# Designing a minibinder for a manganese transport regulator

The target is a manganese transport regulator from Chloroflexota.

Target sequence: MPETLSTNIQDYLKHIYELTASGVKASTNKLAEKLGISAASVTNMLQKLAKIEPPYVIYQKYQGVHLTQSGRVAALKIIRRHLLVELYLIETLGYGWHEAHQEAEILEHVVSPLLESRIDAALGYPKFSPHGDPIPDSNLAIPQQEHILLSGLEVGETALILRVPHEDPQILEYLEKSGIIPGFHIKLLSCAPHDQTLRIQVVETGEKVVIGPSLSKEIALSVTD

Starting binder: MRRFRGEDYRYLMAAYRELAPEYREFRRRGYSLRDFLRYLRSRGYSDDVLYFFQIMAFRYGLL

Folding the sequences together gives this model.
């Protein structure tokens, strides 16, 4: 059995993990969109990944794809490398987020276990990315973390921001300038009943921010007492 | 809130790294993050240092 998976397989497993961890069904259409390839190509690869020994995915027509434990381990290894390299470039070498992300997409496939461990140590063993994504530790453990979405917060409640979306750089910049950053708290001030627009306050800065219903479904908050 | 970049980022990260051991000691004695931030403000640290410290404390699992 090979010790190293191909770059292409690593990208599939990473994207399947990311979709299923967010609670979204990992369909062939969604994977094709994320990978920038045809749905037919995705189907062919998923069938191969389900048939190899040990299998990396469970793929049933019309039911989407799920990772096996072997697939999850492989995905978490790549996710750990990506996040550590990304953070190292930002914190140590002065990269902006977008540039660090692009570089990490390349480097994640070639970073040795030794370099990965030295980066982790040099950073001081970070637990989360700048956007709140949990970084798998050296045993690939990710703490289970109960969360709600901002869309599920009740008026008058305050919650810790755990994770923010970062696919769209303009949205990310807006959130950061507004103080909507993992580690800060928000309080829901009101919800407009006609369009579900939310008015929130960032507790630490006092800044009041208006969030639309779509974005409110992408911000993860702590489950608190 | 302003975005921290370049030399501001390096300065604030260095401040975080100097303050983090003191915060761990604060927590060991039963004091909260809120108590520590109040302490820092009373010592004249800027809002930027306090905000950045809280962001890093979350990132490094100190909250």
């Amino acid at each position: 059995m090979p010790e190293t998976l191909s770059t292409n397989i690593q990208d599939y497993l990473k994207h399947i993990y990311e979709l299923t961890a967010s609670g979204v069904k990992a369909s062939t259409n969604k994977l094709a969109e994320k990978l920038g390839i045809s749905a037919a190509s995705v189907t062919n690869m998923l069938q191969k990944l389900a048939k190899i020994e040990p299998p990396y995915v469970i793929y049933q027509k019309y039911q989407g794809v799920h990772l096996t434990q072997s697939g999850r381990v492989a995905a978490l290894k790549i996710i750990r490398r990506h996040l550590l390299v990304e953070l190292y470039l930002i914190e140590t070498l002065g990269y902006g987020w977008h540039e660090a992300h692009q570089e990490a997409e390349i480097l994640e496939h070639v970073v040795s276990p030794l370099l990965e461990s030295r980066i982790d140590a040099a950073l001081g063993y970070p637990k989360f990315s700048p956007h709140g994504d949990p970084i798998p530790d050296s045993n690939l453990a990710i703490p289970q973390q109960e969360h709600i979405l901002l869309s599920g917060l009740e008026v008058g409640e305050t919650a810790l921001i755990l994770r923010v979306p970062h696919e769209d750089p303009q949205i990310l910049e807006y959130l950061e300038k507004s103080g909507i950053i993992p580690g800060f708290h928000i309080k829901l001030l009101s919800c407009a009943p006609h369009d579900q627009t939310l008015r929130i306050q960032v507790v630490e800065t006092g800044e009041k921010v208006v969030i639309g219903p779509s974005l409110s479904k992408e911000i993860a908050l702590s489950v608190t007492d | 809130m302003r975005r921290f970049r370049g030399e501001d980022y390096r300065y604030l990260m260095a401040a975080y790294r100097e303050l983090a051991p003191e915060y761990r000691e604060f927590r060991r004695r039963g004091y909260s993050l809120r108590d520590f931030l109040r302490y820092l403000r009373s010592r004249g640290y800027s809002d930027d240092v306090l905000y950045f410290f809280q962001i890093m404390a979350f990132r490094y699992g100190l909250l």

All structures here are predictions, and every effect on binding is computed from them rather than measured.

## Helix contacts near target F184 and T92

Step 1 changes Y to N at position 51, in the binder's third helix, where the tyrosine lies against target F184, E204 and T205. The substitution is expected to hurt. Asparagine reaches only F184, probably being too short to cover what the ring covers.

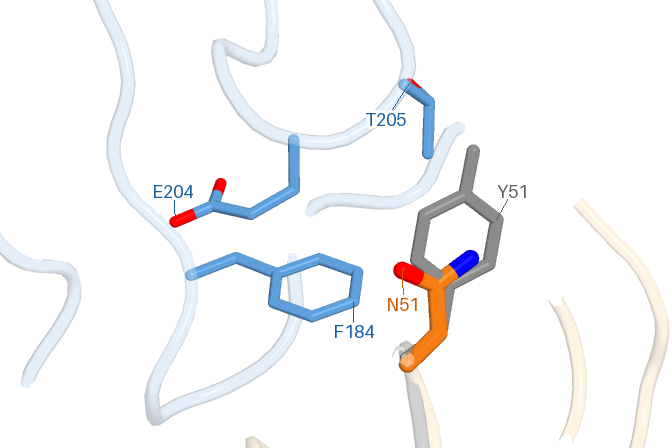
Y to N at position 51 near target F184, E204 and T205, with the old side chain gray, the new one orange and target residues blue. Each close-up shows one of several predicted models, with close polar atoms joined by dashes; some don't hold up in repeat predictions, and the text doesn't count them.

Step 2 changes R to L at position 10, in the first helix, where arginine only grazes target G94. This is expected to help, and L10 joins the baseline. Leucine rests on target T92 and G94, so a compact nonpolar side chain seems to fit better than a long, charged one. Binder R17 also gains a hydrogen bond to the target's L123 backbone.

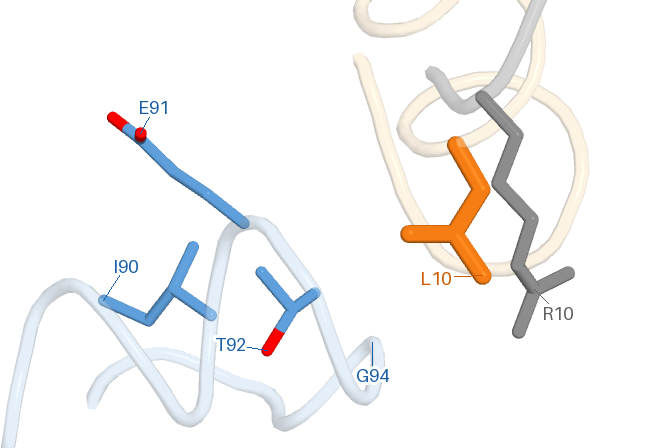
R to L at position 10, with target I90, E91, T92 and G94.

## The third helix against target F128

Step 3 changes R to I at position 59. The arginine contacts target L87 and P130 and forms a salt bridge with E91, while its backbone hydrogen-bonds to that of K127 and F128. The change is expected to hurt. Isoleucine keeps the backbone bonds and P130 but loses L87 and E91, suggesting that arginine's reach and charge matter.

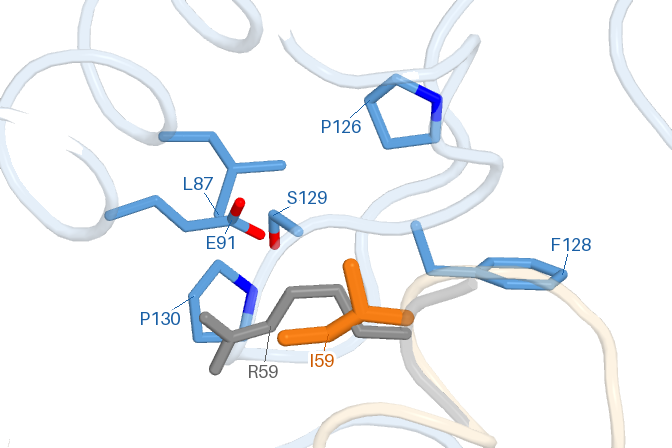
R to I at position 59, with target L87, E91, F128 and P130.

Step 4 changes R to F at position 59, replacing the same link to target L87, E91 and P130. This is expected to hurt badly. No reliable binding arrangement emerges, plausibly because a rigid, uncharged ring can neither follow arginine's path nor pair with E91.

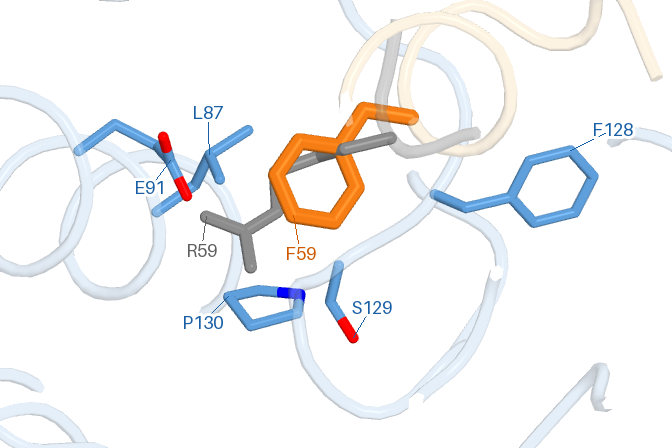
R to F at position 59, with target L87, E91, F128 and P130.

Step 5 changes F to W at position 58, whose ring sits among target F128, L162, P182 and G183. The substitution is expected to hurt greatly. Tryptophan keeps those neighbors and adds G132, while binder R3 loses its salt bridge to target E173. The local contacts do not explain the penalty, though the larger ring may crowd the site.

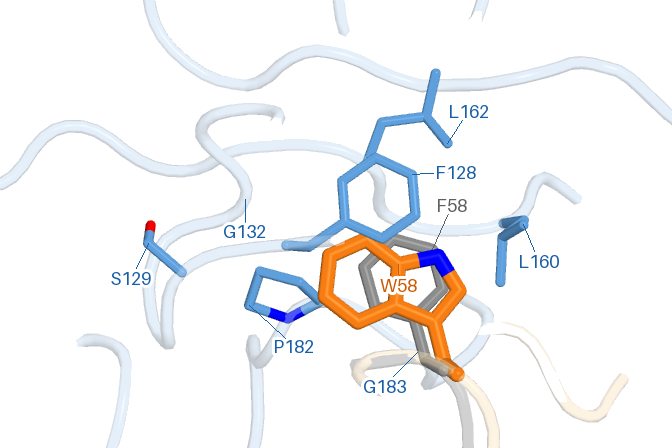
F to W at position 58, with target F128, G132, L162, P182 and G183.

## The N-terminal loop and first helix

Step 6 changes R to V at position 3 and M to F at position 13. R3, in the binder's N-terminal loop, touches target K177 and forms salt bridges with E173 and E176; M13, in the first helix, leans on target E91. Together the substitutions are expected to help, and both enter the baseline.

V3 lies against target E176 and K177, and F13 stays on E91. Binder R5 now pairs with E176 and binder Y9 hydrogen-bonds to E91, although binder R17 loses its salt bridge there. This step alone cannot credit either substitution.

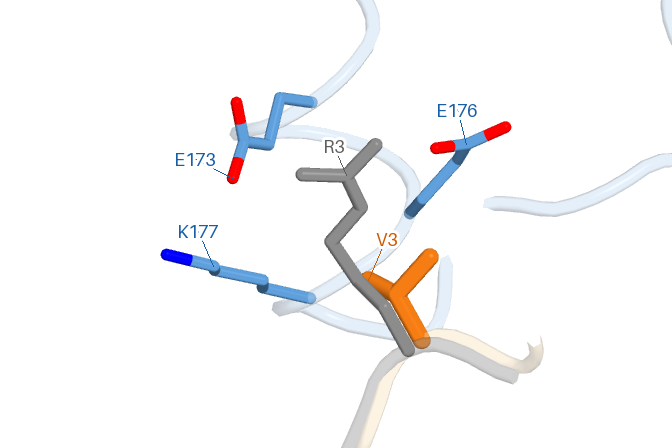
R to V at position 3, with target E173, E176 and K177.

Step 7 changes F to M at position 13, removing the ring that rests on target E91. Essentially no change is expected, and the baseline keeps F13. Methionine covers E91 too, so the gain in step 6 probably comes from V3. Valine may sit more comfortably than arginine beside the positive target K177, with binder R5 supplying the charge for E176.

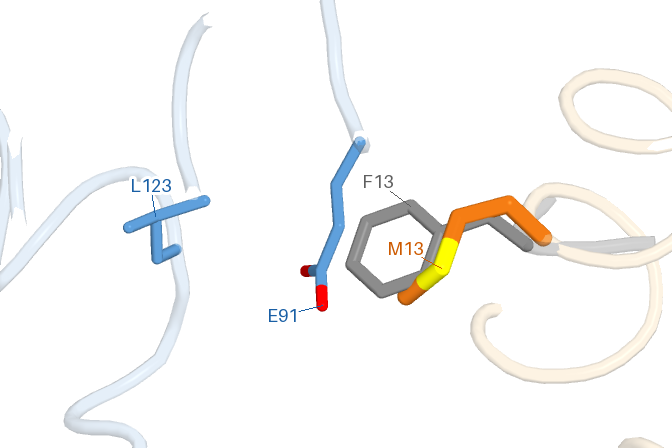
F to M at position 13, with target E91 and L123.

## Target E91 and the binder's termini

Step 8 changes R to I at position 59 and L to M at position 63. R59 links target L87, E91 and P130, while the C-terminal L63 touches target L160. The pair is expected to hurt severely. I59 gives up L87 and E91, and M63 shifts to target G183. The missing salt bridge is a likely cause, but the two effects are not separated here.

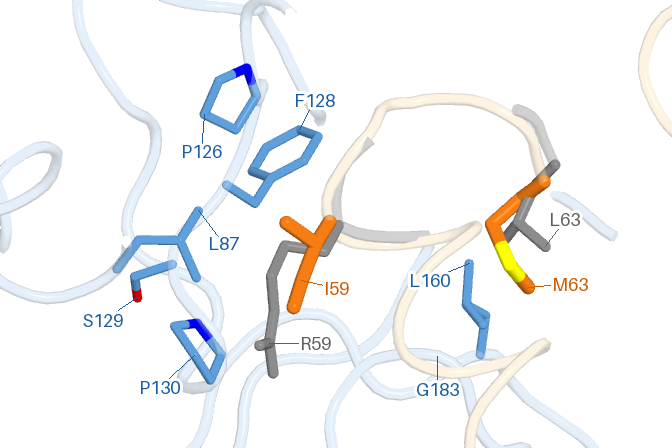
R to I at position 59 and L to M at position 63, with target L87, P130, L160 and G183.

Step 9 changes R to I at position 59 alone, testing arginine's contacts with target L87, E91 and P130 in the updated baseline. Again the substitution is expected to hurt, now by a large margin. Isoleucine retains only P130 and the backbone bonds, and binder Y9 also lets go of E91. That wider loss may explain the steeper cost than in step 3, and M63 is evidently not needed for a large penalty.

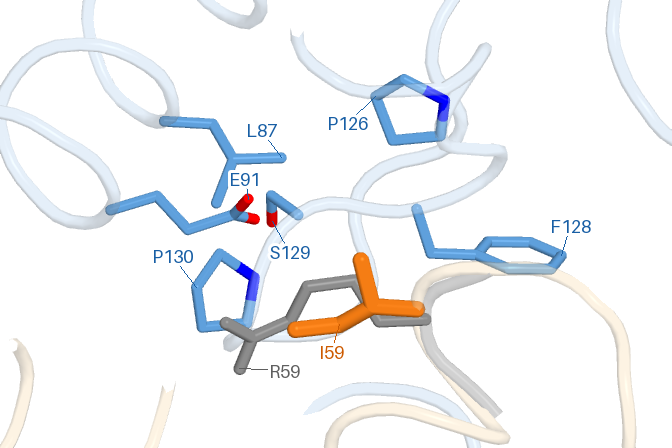
R to I at position 59, with target L87, E91, F128 and P130.

Step 10 changes M to S at position 1 and R to I at position 59. M1 covers target I181, F184 and T205 and makes a backbone hydrogen bond with K177; R59 holds L87, E91 and P130. This combination is expected to hurt heavily. Serine makes no lasting contact, and I59 again loses L87 and E91. Since I59 alone is so costly, serine's share is unknown.

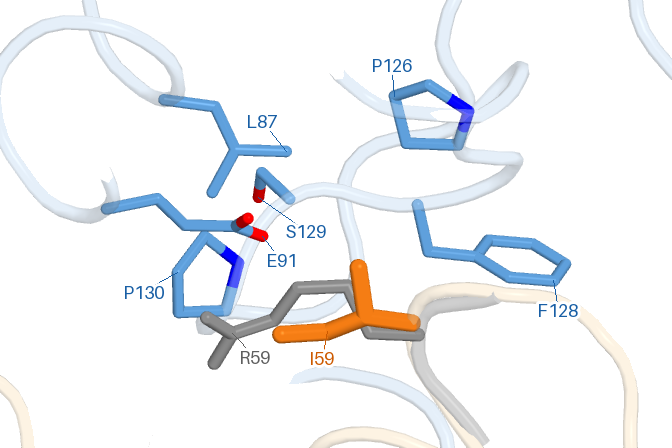
R to I at position 59, with target L87, E91, P126 and P130.

Step 11 changes R to K at position 5 and L to M at position 63. R5 forms a salt bridge with target E176, and L63 rests on target L160. The two are expected to hurt. Lysine finds no stable partner despite its charge, while methionine keeps L160 and adds G183. The lost salt bridge may be responsible, but neither substitution is tested alone.

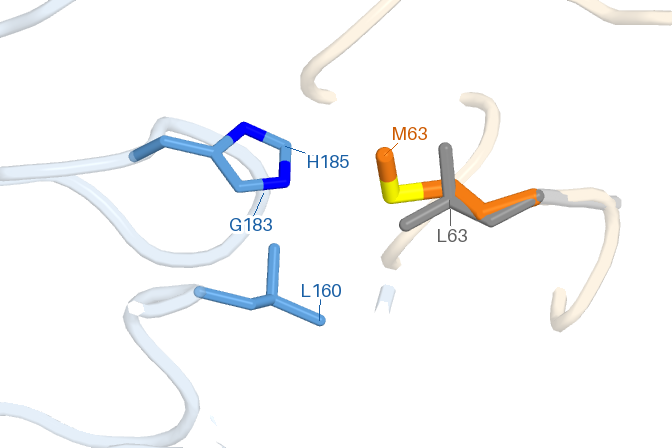
L to M at position 63, with target L160, G183 and H185.

## The first helix and the patch around target I181

Step 12 changes Y to R at position 11, a first-helix residue with no sustained target contact. The expected effect is neutral, and Y11 stays. Arginine also remains clear of the target, which likely explains the tolerance.

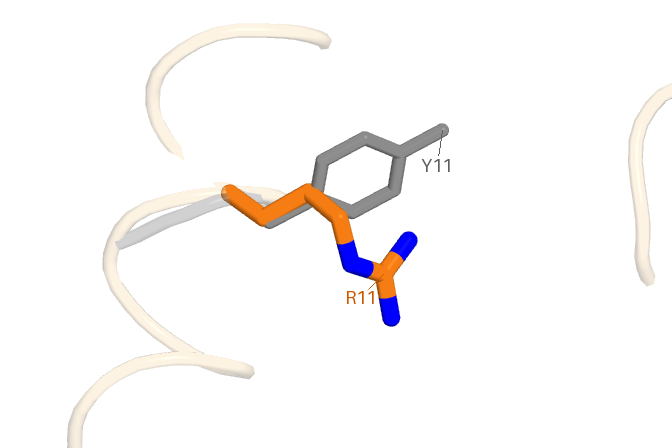
Y to R at position 11, with no target residue near enough to draw.

Step 13 changes R to I at position 2, a loop residue with no consistent hold on the target. This one is expected to hurt. Isoleucine settles on target I181, F184 and T205, while binder M1 loses I181, F184 and its backbone bond to K177. The new side chain appears to displace its neighbor rather than extend the interface.

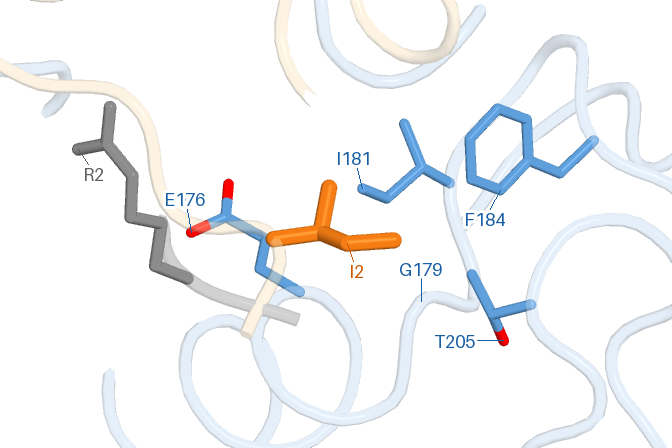
R to I at position 2, with target I181, F184 and T205.

Step 14 changes F to M at position 13 and R to I at position 59. Both original residues meet target E91, and R59 also touches L87 and P130. The substitutions are expected to hurt. M13 stays on E91, but I59 loses it and L87. Because M13 alone is neutral, I59 is the likely cause; the contacts do not clearly explain why the cost is milder than in step 9.

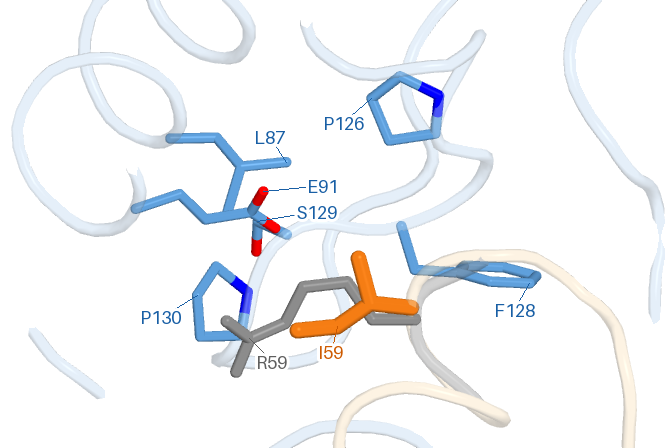
R to I at position 59, with target L87, E91, F128 and P130.

Step 15 changes I to E at position 55, where the third helix presses on target I181 and F184. It is expected to hurt sharply. The complex cannot be modelled with confidence, probably because a charged carboxylate is costly to bury against two nonpolar side chains.

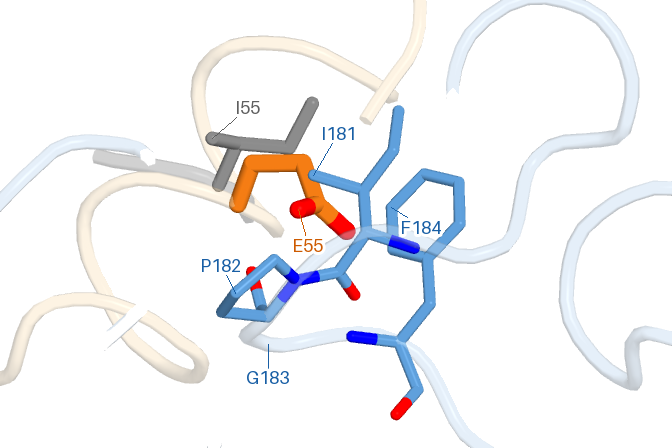
I to E at position 55, laid onto the baseline's pose, with target I181, P182, G183 and F184.

## What the predictions favor

The best design comes from step 6 and carries V3, L10 and F13. Its interface is modelled with confidence, and it is predicted to bind better than the start.

Final binder: MRVFRGEDYLYLFAAYRELAPEYREFRRRGYSLRDFLRYLRSRGYSDDVLYFFQIMAFRYGLL

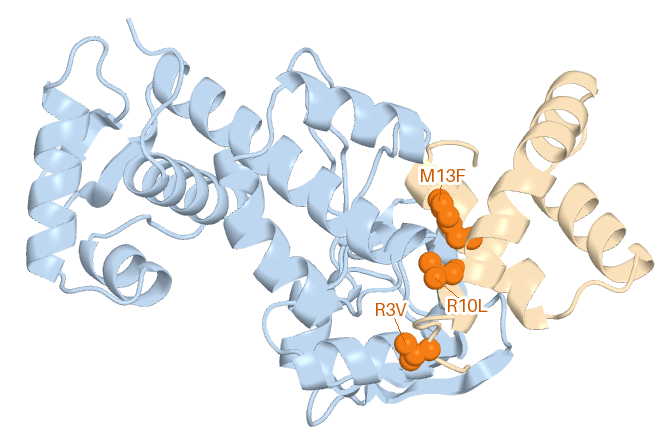
The final complex, with the target pale blue, the binder pale orange and side chains that differ from the start as orange spheres.

The predictions favor an interface carried by the binder's third helix: arginine at 59 for target E91 and L87, phenylalanine at 58 among F128, L162 and P182, nonpolar isoleucine at 55 on I181 and F184, and tyrosine at 51 across F184, E204 and T205. Binder Q54 and Y60 add hydrogen bonds to target E204 and E91, respectively, though neither is varied.

Around that core, they favor leucine at binder position 10 and probably valine at 3, with M1 and R5 worth keeping on weaker evidence. Position 13 accepts methionine or phenylalanine, and 11 accepts tyrosine or arginine. They argue against an uncharged replacement at 59, a larger ring at 58, a negative charge at 55, a short polar side chain at 51, and a nonpolar residue at 2 that competes with M1.